User: An exposed phenylalanine, on a helix rich in lysines, marks this site on a type II toxin-antitoxin system RelE/ParE family toxin.

The target is: MFNLELSPDAFKFLKKSTKEVVSRVMNKIDKLREEPFPSDVKRIVNRKEKIFRVRVGDYRIQYIVDQTKNTIIISQIAKRARAY

The starting antibody Fv is: VH: QVQLQQSGPRLVRPSQTLSLTCAISGDSVTTQYVFWSWIRQSPSRGLEWLGRTLYLLRWHDDYAVSVKSRITVNPDTSRNQFTLQLNSVTPEDTALYYCARLPYRLQTFSGFFDYWGQGTLVTVSS VL: QSALTQPASVSGSPGQSITISCTGTSSDVRDDSDVSWYQQHPDKAPKVLLYEDSKRPSGVSSRFSGSKSGNTASLTISGLQAEDQADYHCSSEIGSDYIVFGGGTKLTVL

Predicted starting complex, target first:
Amino acid sequence: MFNLELSPDAFKFLKKSTKEVVSRVMNKIDKLREEPFPSDVKRIVNRKEKIFRVRVGDYRIQYIVDQTKNTIIISQIAKRARAY
Amino acid sequence: QVQLQQSGPRLVRPSQTLSLTCAISGDSVTTQYVFWSWIRQSPSRGLEWLGRTLYLLRWHDDYAVSVKSRITVNPDTSRNQFTLQLNSVTPEDTALYYCARLPYRLQTFSGFFDYWGQGTLVTVSS
Amino acid sequence: QSALTQPASVSGSPGQSITISCTGTSSDVRDDSDVSWYQQHPDKAPKVLLYEDSKRPSGVSSRFSGSKSGNTASLTISGLQAEDQADYHCSSEIGSDYIVFGGGTKLTVL
């Protein structure tokens, strides 16, 4: 099971999110810690570093897998444009 | 085991700056997802959260609105401590001051103050 | 910054149950806020009893239980004991940049 790190941006996003959003996003992240390359994963192209992306409802999670440290690094969590 | 040791003056004159230090043992001020906080207590206001700092690639601070214009929380990684500075104090700032540790639970994005300093009673008086 | 409303004092006899309320506005206490409860004996720093409304840290007796409904959280202490005589504080955080405390409740065990 992979260790977890959150970037400052990902941390701030989750800090300002509702409990429902935190629960759904963190549940997906826990599944990534068990299997970092699920069938719905996409790789972001044209980057030197391998950045992966998965979806949870209206949210997208971007992450890096550091296999040398057995760590998933969540780099960004973003929502499609929506008024709040 | 984590311990928070407070130090600083117990008497401060009005209009001066209150400065308190919280030294950390058994943990690091740079431990990720741990908030280092200042809380004060008085008979008239009870417990009052003042502010906190967090290291996550860089320092991030949050301050209570009531003191935001006067407060700074300063980490010191070389001494493994953090300080409270409260400018322009008045007698209403007389209180028992605590530092406290709040490790954040990433699964729920919540936490509680699990370790507290011993408290420092600061009197603001002429 | 507003404080959460708690009763100033409550009392009970050994073996009884008592409940302490903690009420805020919808900006302070609601379904997605996190309420914690702290016990404070004289001349001591507070100690956590409950977090996330009702969860107990390791080492906290199951006599302490919590609930939250609407804008009110509740701490219930069952089987009162003399050592339960203390001040009790609630706090709330809604994924925000601040934490708010209640005014505190003095529990007297008769």
């Amino acid at each position: 099971m992979f260790n977890l790190e959150l970037s400052p941006d990902a941390f701030k996003f989750l800090k300002k999110s509702t409990k429902e959003v935190v629960s759904r996003v963190m549940n997906k992240i826990d599944k990534l810690r068990e299997e970092p390359f699920p069938s719905d994963v996409k790789r972001i192209v044209n980057r030197k570093e391998k950045i992966f992306r998965v979806r949870v409802g209206d949210y997208r999670i971007q992450y890096i897998v550091d296999q040398t440290k057995n760590t998933i690094i969540i780099s960004q969590i973003a929502k499609r444009a929506r008024a709040y | 085991q984590v311990q928070l040791q407070q130090s600083g003056p117990r008497l401060v004159r009005p209009s001066q700056t209150l400065s308190l230090t919280c030294a950390i043992s058994g943990d690091s001020v740079t431990t990720q997802y741990v908030f280092w906080s200042w809380i004060r207590q008085s008979p008239s206001r009870g417990l009052e959260w003042l502010g906190r700092t967090l290291y996550l690639l860089r320092w991030h601070d949050d301050y209570a609105v009531s003191v935001k214009s006067r407060i700074t929380v300063n980490p010191d990684t070389s001494r493994n401590q953090f300080t409270l500075q409260l400018n322009s104090v008045t007698p209403e700032d007389t209180a028992l001051y605590y530092c406290a540790r709040l490790p954040y639970r990433l699964q729920t994005f919540s936490g509680f103050f699990d370790y507290w300093g011993q408290g420092t009673l600061v009197t603001v008086s002429s | 910054q507003s404080a959460l409303t708690q009763p100033a004092s409550v009392s009970g006899s050994p073996g009884q149950s008592i409940t302490i309320s903690c009420t805020g506005t919808s900006s302070d206490v609601r379904d997605d806020s996190d309420v914690s409860w702290y016990q404070q004996h004289p001349d001591k720093a507070p100690k956590v009893l409950l977090y996330e409304d009702s969860k107990r840290p390791s080492g906290v007796s199951s006599r302490f239980s919590g609930s939250k409904s609407g804008n009110t959280a509740s701490l219930t202490i069952s089987g009162l004991q003399a050592e339960d005589q203390a001040d009790y504080h609630c706090s709330s955080e809604i994924g925000s940049d601040y934490i708010v405390f209640g005014g505190g409740t003095k529990l007297t065990v008769l």

Numbering is sequential along each chain. How do the two meet?

Expert: The structures are computed, and every effect on binding is a judgment drawn from a model's assessment of the interface, with nothing measured. That phenylalanine, target Phe11, is surrounded by aromatic residues and leucines from all three VH loops. VL meets target Lys19 with Asp34 and Asp53.

User: With that as the template, what does VH T108H do? Thr108 in CDR-H3 only grazes target Val22.

Expert: Predicted affinity is about the same, so the template stays. His108 finds no steady contact, suggesting that this position contributes little.

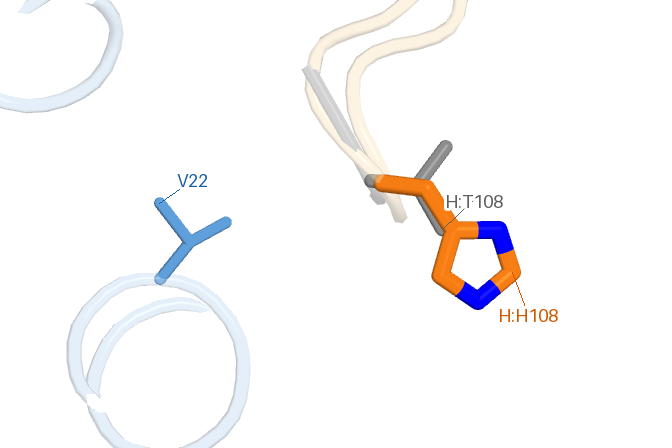
VH T108H is shown near target Val22, with the old side chain gray, the new one orange and target residues blue. Each close-up shows one of several predicted models, with close polar atoms joined by dashes; the discussion ignores those that don't recur across predictions.

User: VL Ser96 in CDR-L3 brushes target Lys15. What about S96G?

Expert: This mutant outperforms the template by a wide margin in silico and replaces it. The Gly96 backbone hydrogen-bonds to target Lys15. Target Lys16 gains a hydrogen bond from the VL Gly95 backbone and a salt bridge with VL Asp97, while VL Asp32 bonds to the backbone of target Lys19. Glycine probably lets the loop settle closer to the lysines.

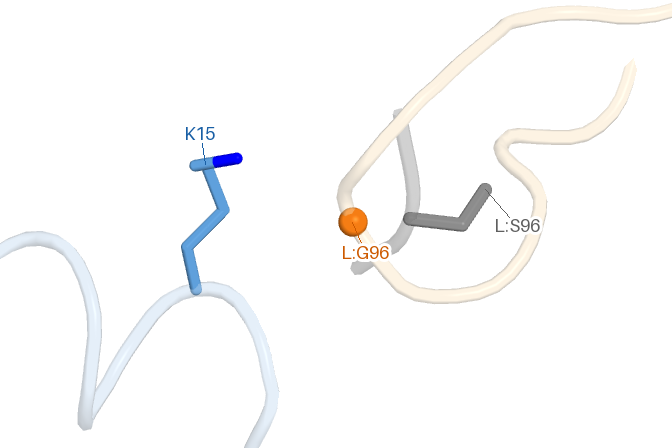
VL S96G is shown with target Lys15.

User: And VH F109Y? Phe109 in CDR-H3 lies against target Leu6, Phe11, Leu14, Lys15 and Val22.

Expert: Predicted affinity is far lower, and the mutation is dropped. The mutant cannot be placed reliably, so its contacts are unknown. Burying a hydroxyl in this largely nonpolar patch may be costly.

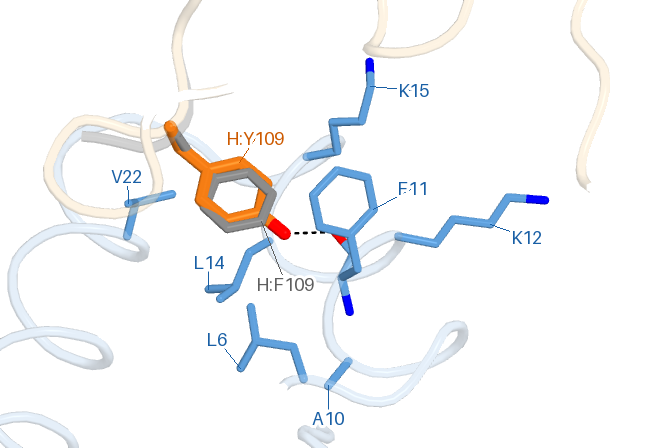
VH F109Y is shown among target residues including Leu6, Phe11, Leu14, Lys15 and Val22.

User: VL Asp34 in CDR-L1 forms a salt bridge with target Lys19. How does D34Y fare?

Expert: Predicted affinity is higher, making this the template. Tyr34 rests against Lys19, the VL Asp32 backbone gains a hydrogen bond to that lysine, and VH Phe35 reaches target Lys15. The ring plausibly covers the hydrocarbon stem of Lys19 while VL Asp53 still pairs with its charge.

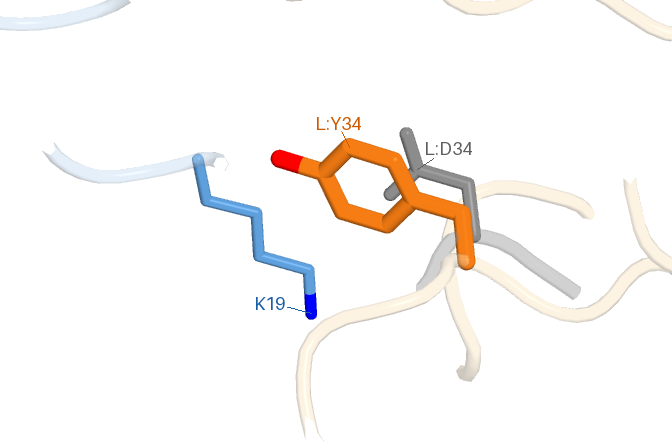
VL D34Y is shown with target Lys19.

User: VH Tyr33 in CDR-H1 touches target Leu6 and Phe11 and hydrogen-bonds to the Leu6 backbone. What happens with Y33F?

Expert: It underperforms in silico, so Tyr33 stays. Phenylalanine keeps both packing contacts but loses the hydrogen bond, and some contacts elsewhere with target Pro8, Lys15 and Lys19 disappear. The hydroxyl likely helps hold the binder in register.

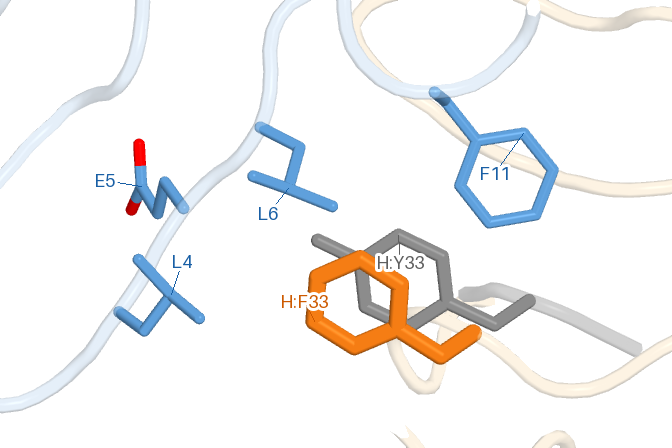
VH Y33F is shown with target Leu4, Glu5, Leu6 and Phe11.

User: What about F109I, replacing the VH ring that contacts target Leu6, Phe11, Leu14, Lys15 and Val22?

Expert: The mutant outperforms in silico and becomes the template. Ile109 touches only Leu14, Lys15 and Val22. VH Phe35 also leaves target Lys15, and VL Asp97 loses its salt bridge to target Lys16. These losses do not explain the gain, though a smaller aliphatic side chain may fit with less strain.

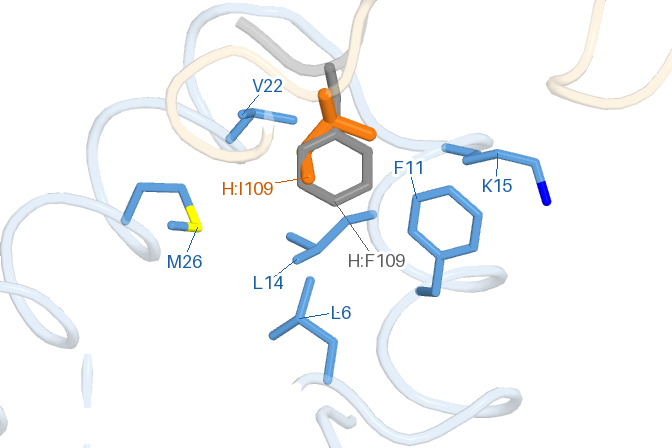
VH F109I is shown with target Leu6, Phe11, Leu14, Lys15, Val22 and Met26.

User: In this template, VL Gly96 only skims target Lys15. What does G96W do?

Expert: Predicted affinity falls sharply, and glycine is kept. Trp96 lies against target Lys12, Lys15 and Lys16, with a backbone hydrogen bond to Lys15. Contacts shift around target Phe11 and Lys19, with VH Leu54 leaving the former and VL Lys68 bringing a like charge near the latter. The bulky ring may distort the loop and disturb the wider fit.

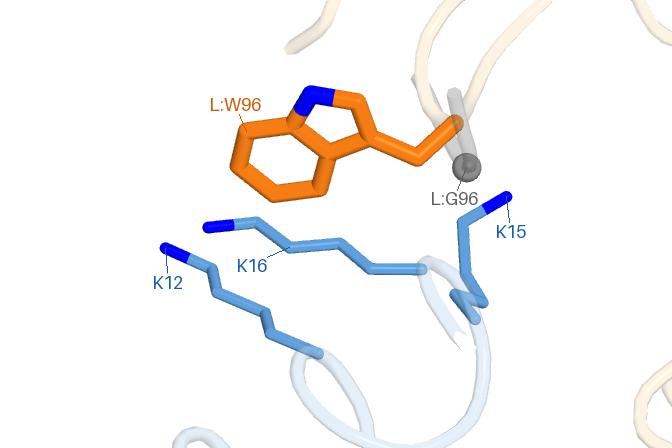
VL G96W is shown with target Lys12, Lys15 and Lys16.

User: VH Leu54 in CDR-H2 sits against target Phe11. How about L54V?

Expert: Valine underperforms in silico and is not carried forward. It makes no lasting target contact, probably because it is too short. VH Ile109 picks up Phe11, apparently without compensating, and VL Lys68 approaches target Lys19.

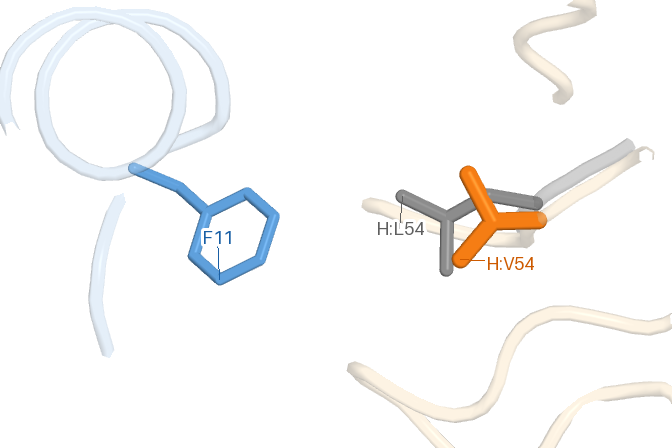
VH L54V is shown with target Phe11.

User: And VH I109M, where isoleucine contacts target Leu14, Lys15 and Val22?

Expert: The two are level in silico, so Ile109 remains. Methionine keeps those contacts and adds target Phe11. Among other shifts, VH Asp62 gains a salt bridge to target Lys15, while VL Asp32 loses contacts with target Lys19. The patch seems to suit either aliphatic side chain better than the aromatic ones tried.

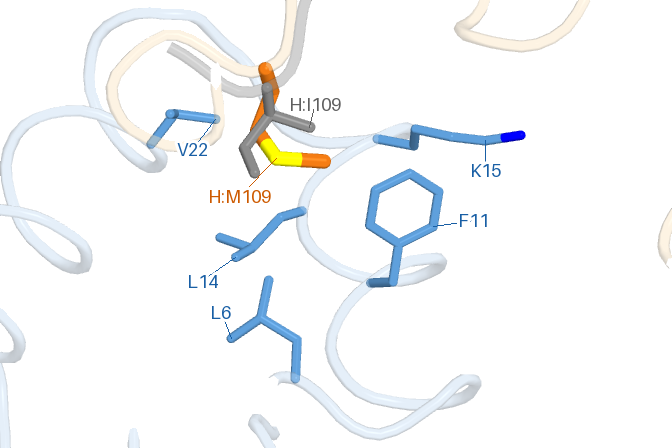
VH I109M is shown with target Leu6, Phe11, Leu14, Lys15 and Val22.

User: VL Tyr34 rests on target Lys19. What comes of Y34W?

Expert: Predicted affinity hardly moves, and the template keeps tyrosine. Trp34 covers the same lysine, whose hydrogen bonding shifts from the backbone of VL Asp32 to those of VL Asp31 and Ser33. Either ring appears to supply enough surface.

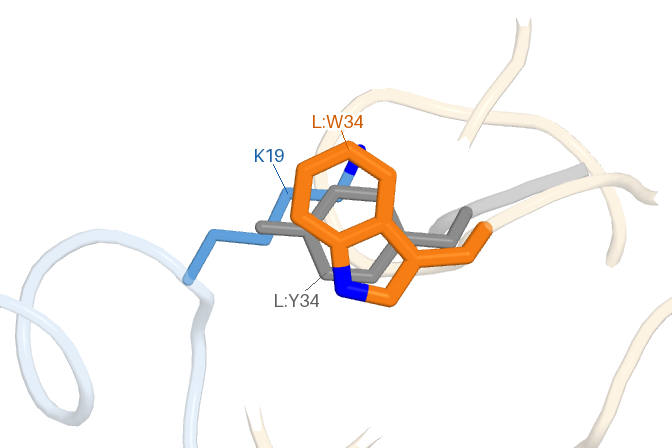
VL Y34W is shown with target Lys19.

User: What about VL G96R, given glycine's light contact with target Lys15?

Expert: It underperforms heavily in silico and is set aside. Arg96 contacts target Lys15 and Lys16 and makes a backbone hydrogen bond to Lys15, which also gains a salt bridge with VL Glu93. Positive charge among lysines may hurt, but serine and tryptophan also trail glycine, pointing to a need for flexibility or minimal bulk.

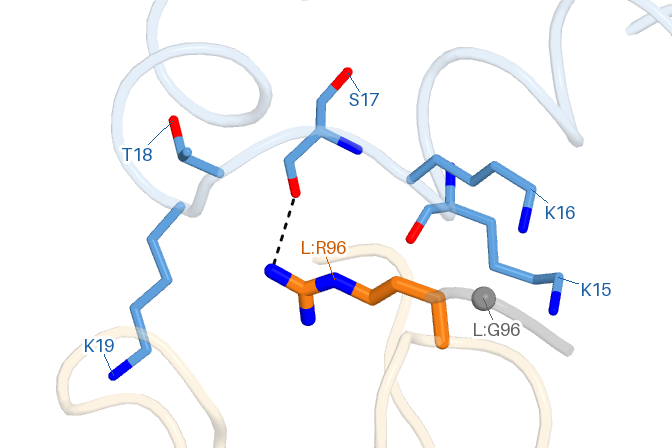
VL G96R is shown with target Lys15, Lys16, Ser17, Thr18 and Lys19.

User: VL Ser33 in CDR-L1 scarcely reaches target Lys19. How does S33V compare?

Expert: It ties in silico, leaving the template as it is. Val33 is just as marginal a contact, which may explain the tolerance, although the VL Asp32 backbone loses its hydrogen bond to that lysine.

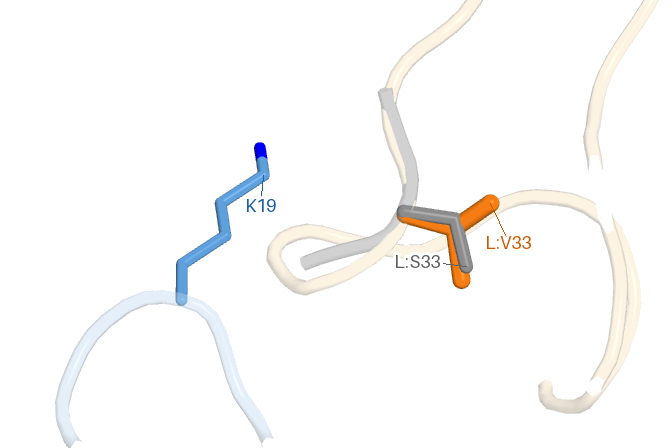
VL S33V is shown with target Lys19.

User: VH Leu57 in CDR-H2 leans on target Pro8. What does L57I do?

Expert: Predicted affinity is essentially unchanged, and leucine stays. Ile57 meets the same proline, so the branching of this nonpolar side chain seems unimportant.

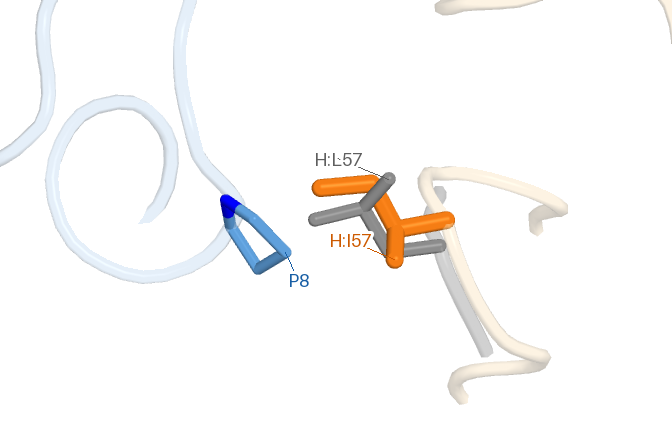
VH L57I is shown with target Pro8.

User: VH Gln107 in CDR-H3 hydrogen-bonds to target Asp30. And Q107R?

Expert: The mutant roughly matches the template in silico and is not adopted. Arg107 forms a salt bridge with Asp30, hydrogen-bonds to target Asn27 and touches target Met26. The cost of desolvating and ordering a long, charged side chain may cancel those additions.

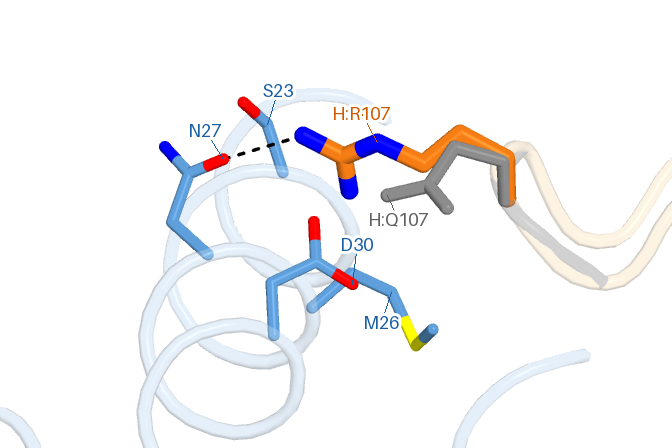
VH Q107R is shown with target Ser23, Met26, Asn27 and Asp30.

User: VL Gly95 in CDR-L3 lightly touches target Lys15 and Lys16. What about G95N?

Expert: There is no clear change in predicted affinity, so Gly95 is retained. The Asn95 backbone hydrogen-bonds to target Lys16, and VL Asp97 regains its salt bridge there. Such pairings may add little because water competes for them.

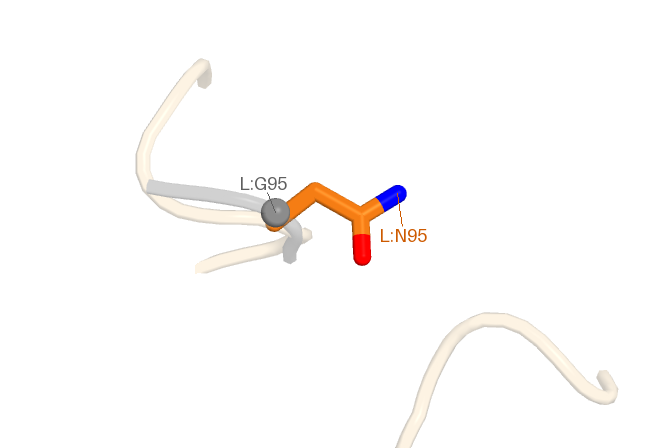
VL G95N is shown with no target residue close enough to be drawn.

User: Which design ranks highest overall?

Expert: The one carrying VH F109I and VL D34Y/S96G. Its interface is confidently modelled, and its predicted affinity is far higher than that of the starting Fv.

Its sequence is: VH: QVQLQQSGPRLVRPSQTLSLTCAISGDSVTTQYVFWSWIRQSPSRGLEWLGRTLYLLRWHDDYAVSVKSRITVNPDTSRNQFTLQLNSVTPEDTALYYCARLPYRLQTISGFFDYWGQGTLVTVSS VL: QSALTQPASVSGSPGQSITISCTGTSSDVRDDSYVSWYQQHPDKAPKVLLYEDSKRPSGVSSRFSGSKSGNTASLTISGLQAEDQADYHCSSEIGGDYIVFGGGTKLTVL

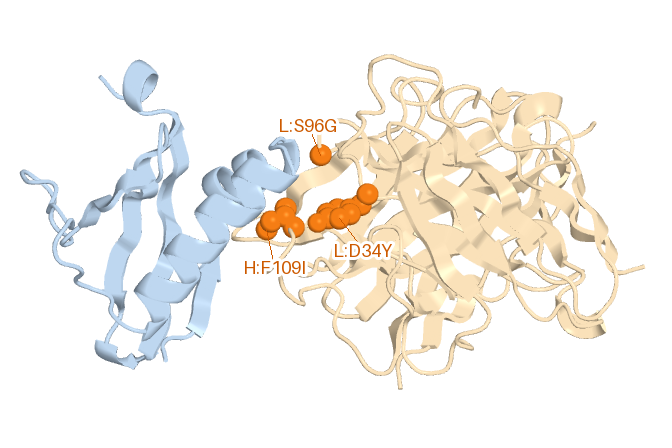
The whole final complex is shown with the target pale blue, the binder pale orange and the side chains that differ from the start as orange spheres.

User: What does this target want from a binder?

Expert: The predictions favor a nonpolar collar around target Phe11 and Pro8, built from VH Tyr33, Phe35, Leu54, Leu56, Leu57 and Tyr104. Within it, Tyr33 should keep its hydroxyl for the target Leu6 backbone, and position 54 should keep leucine's reach. Against target Leu14, Lys15 and Val22, they favor isoleucine or methionine at VH 109.

Along the target's lysines, they favor glycine at VL 96 and tyrosine or tryptophan at VL 34, with VL Asp53 supplying the salt bridge to target Lys19. VH 57, 107 and 108 and VL 33 and 95 tolerate the substitutions tried. The predictions weigh most heavily against tyrosine at VH 109 and against bulky side chains at VL 96, even when those side chains add contacts.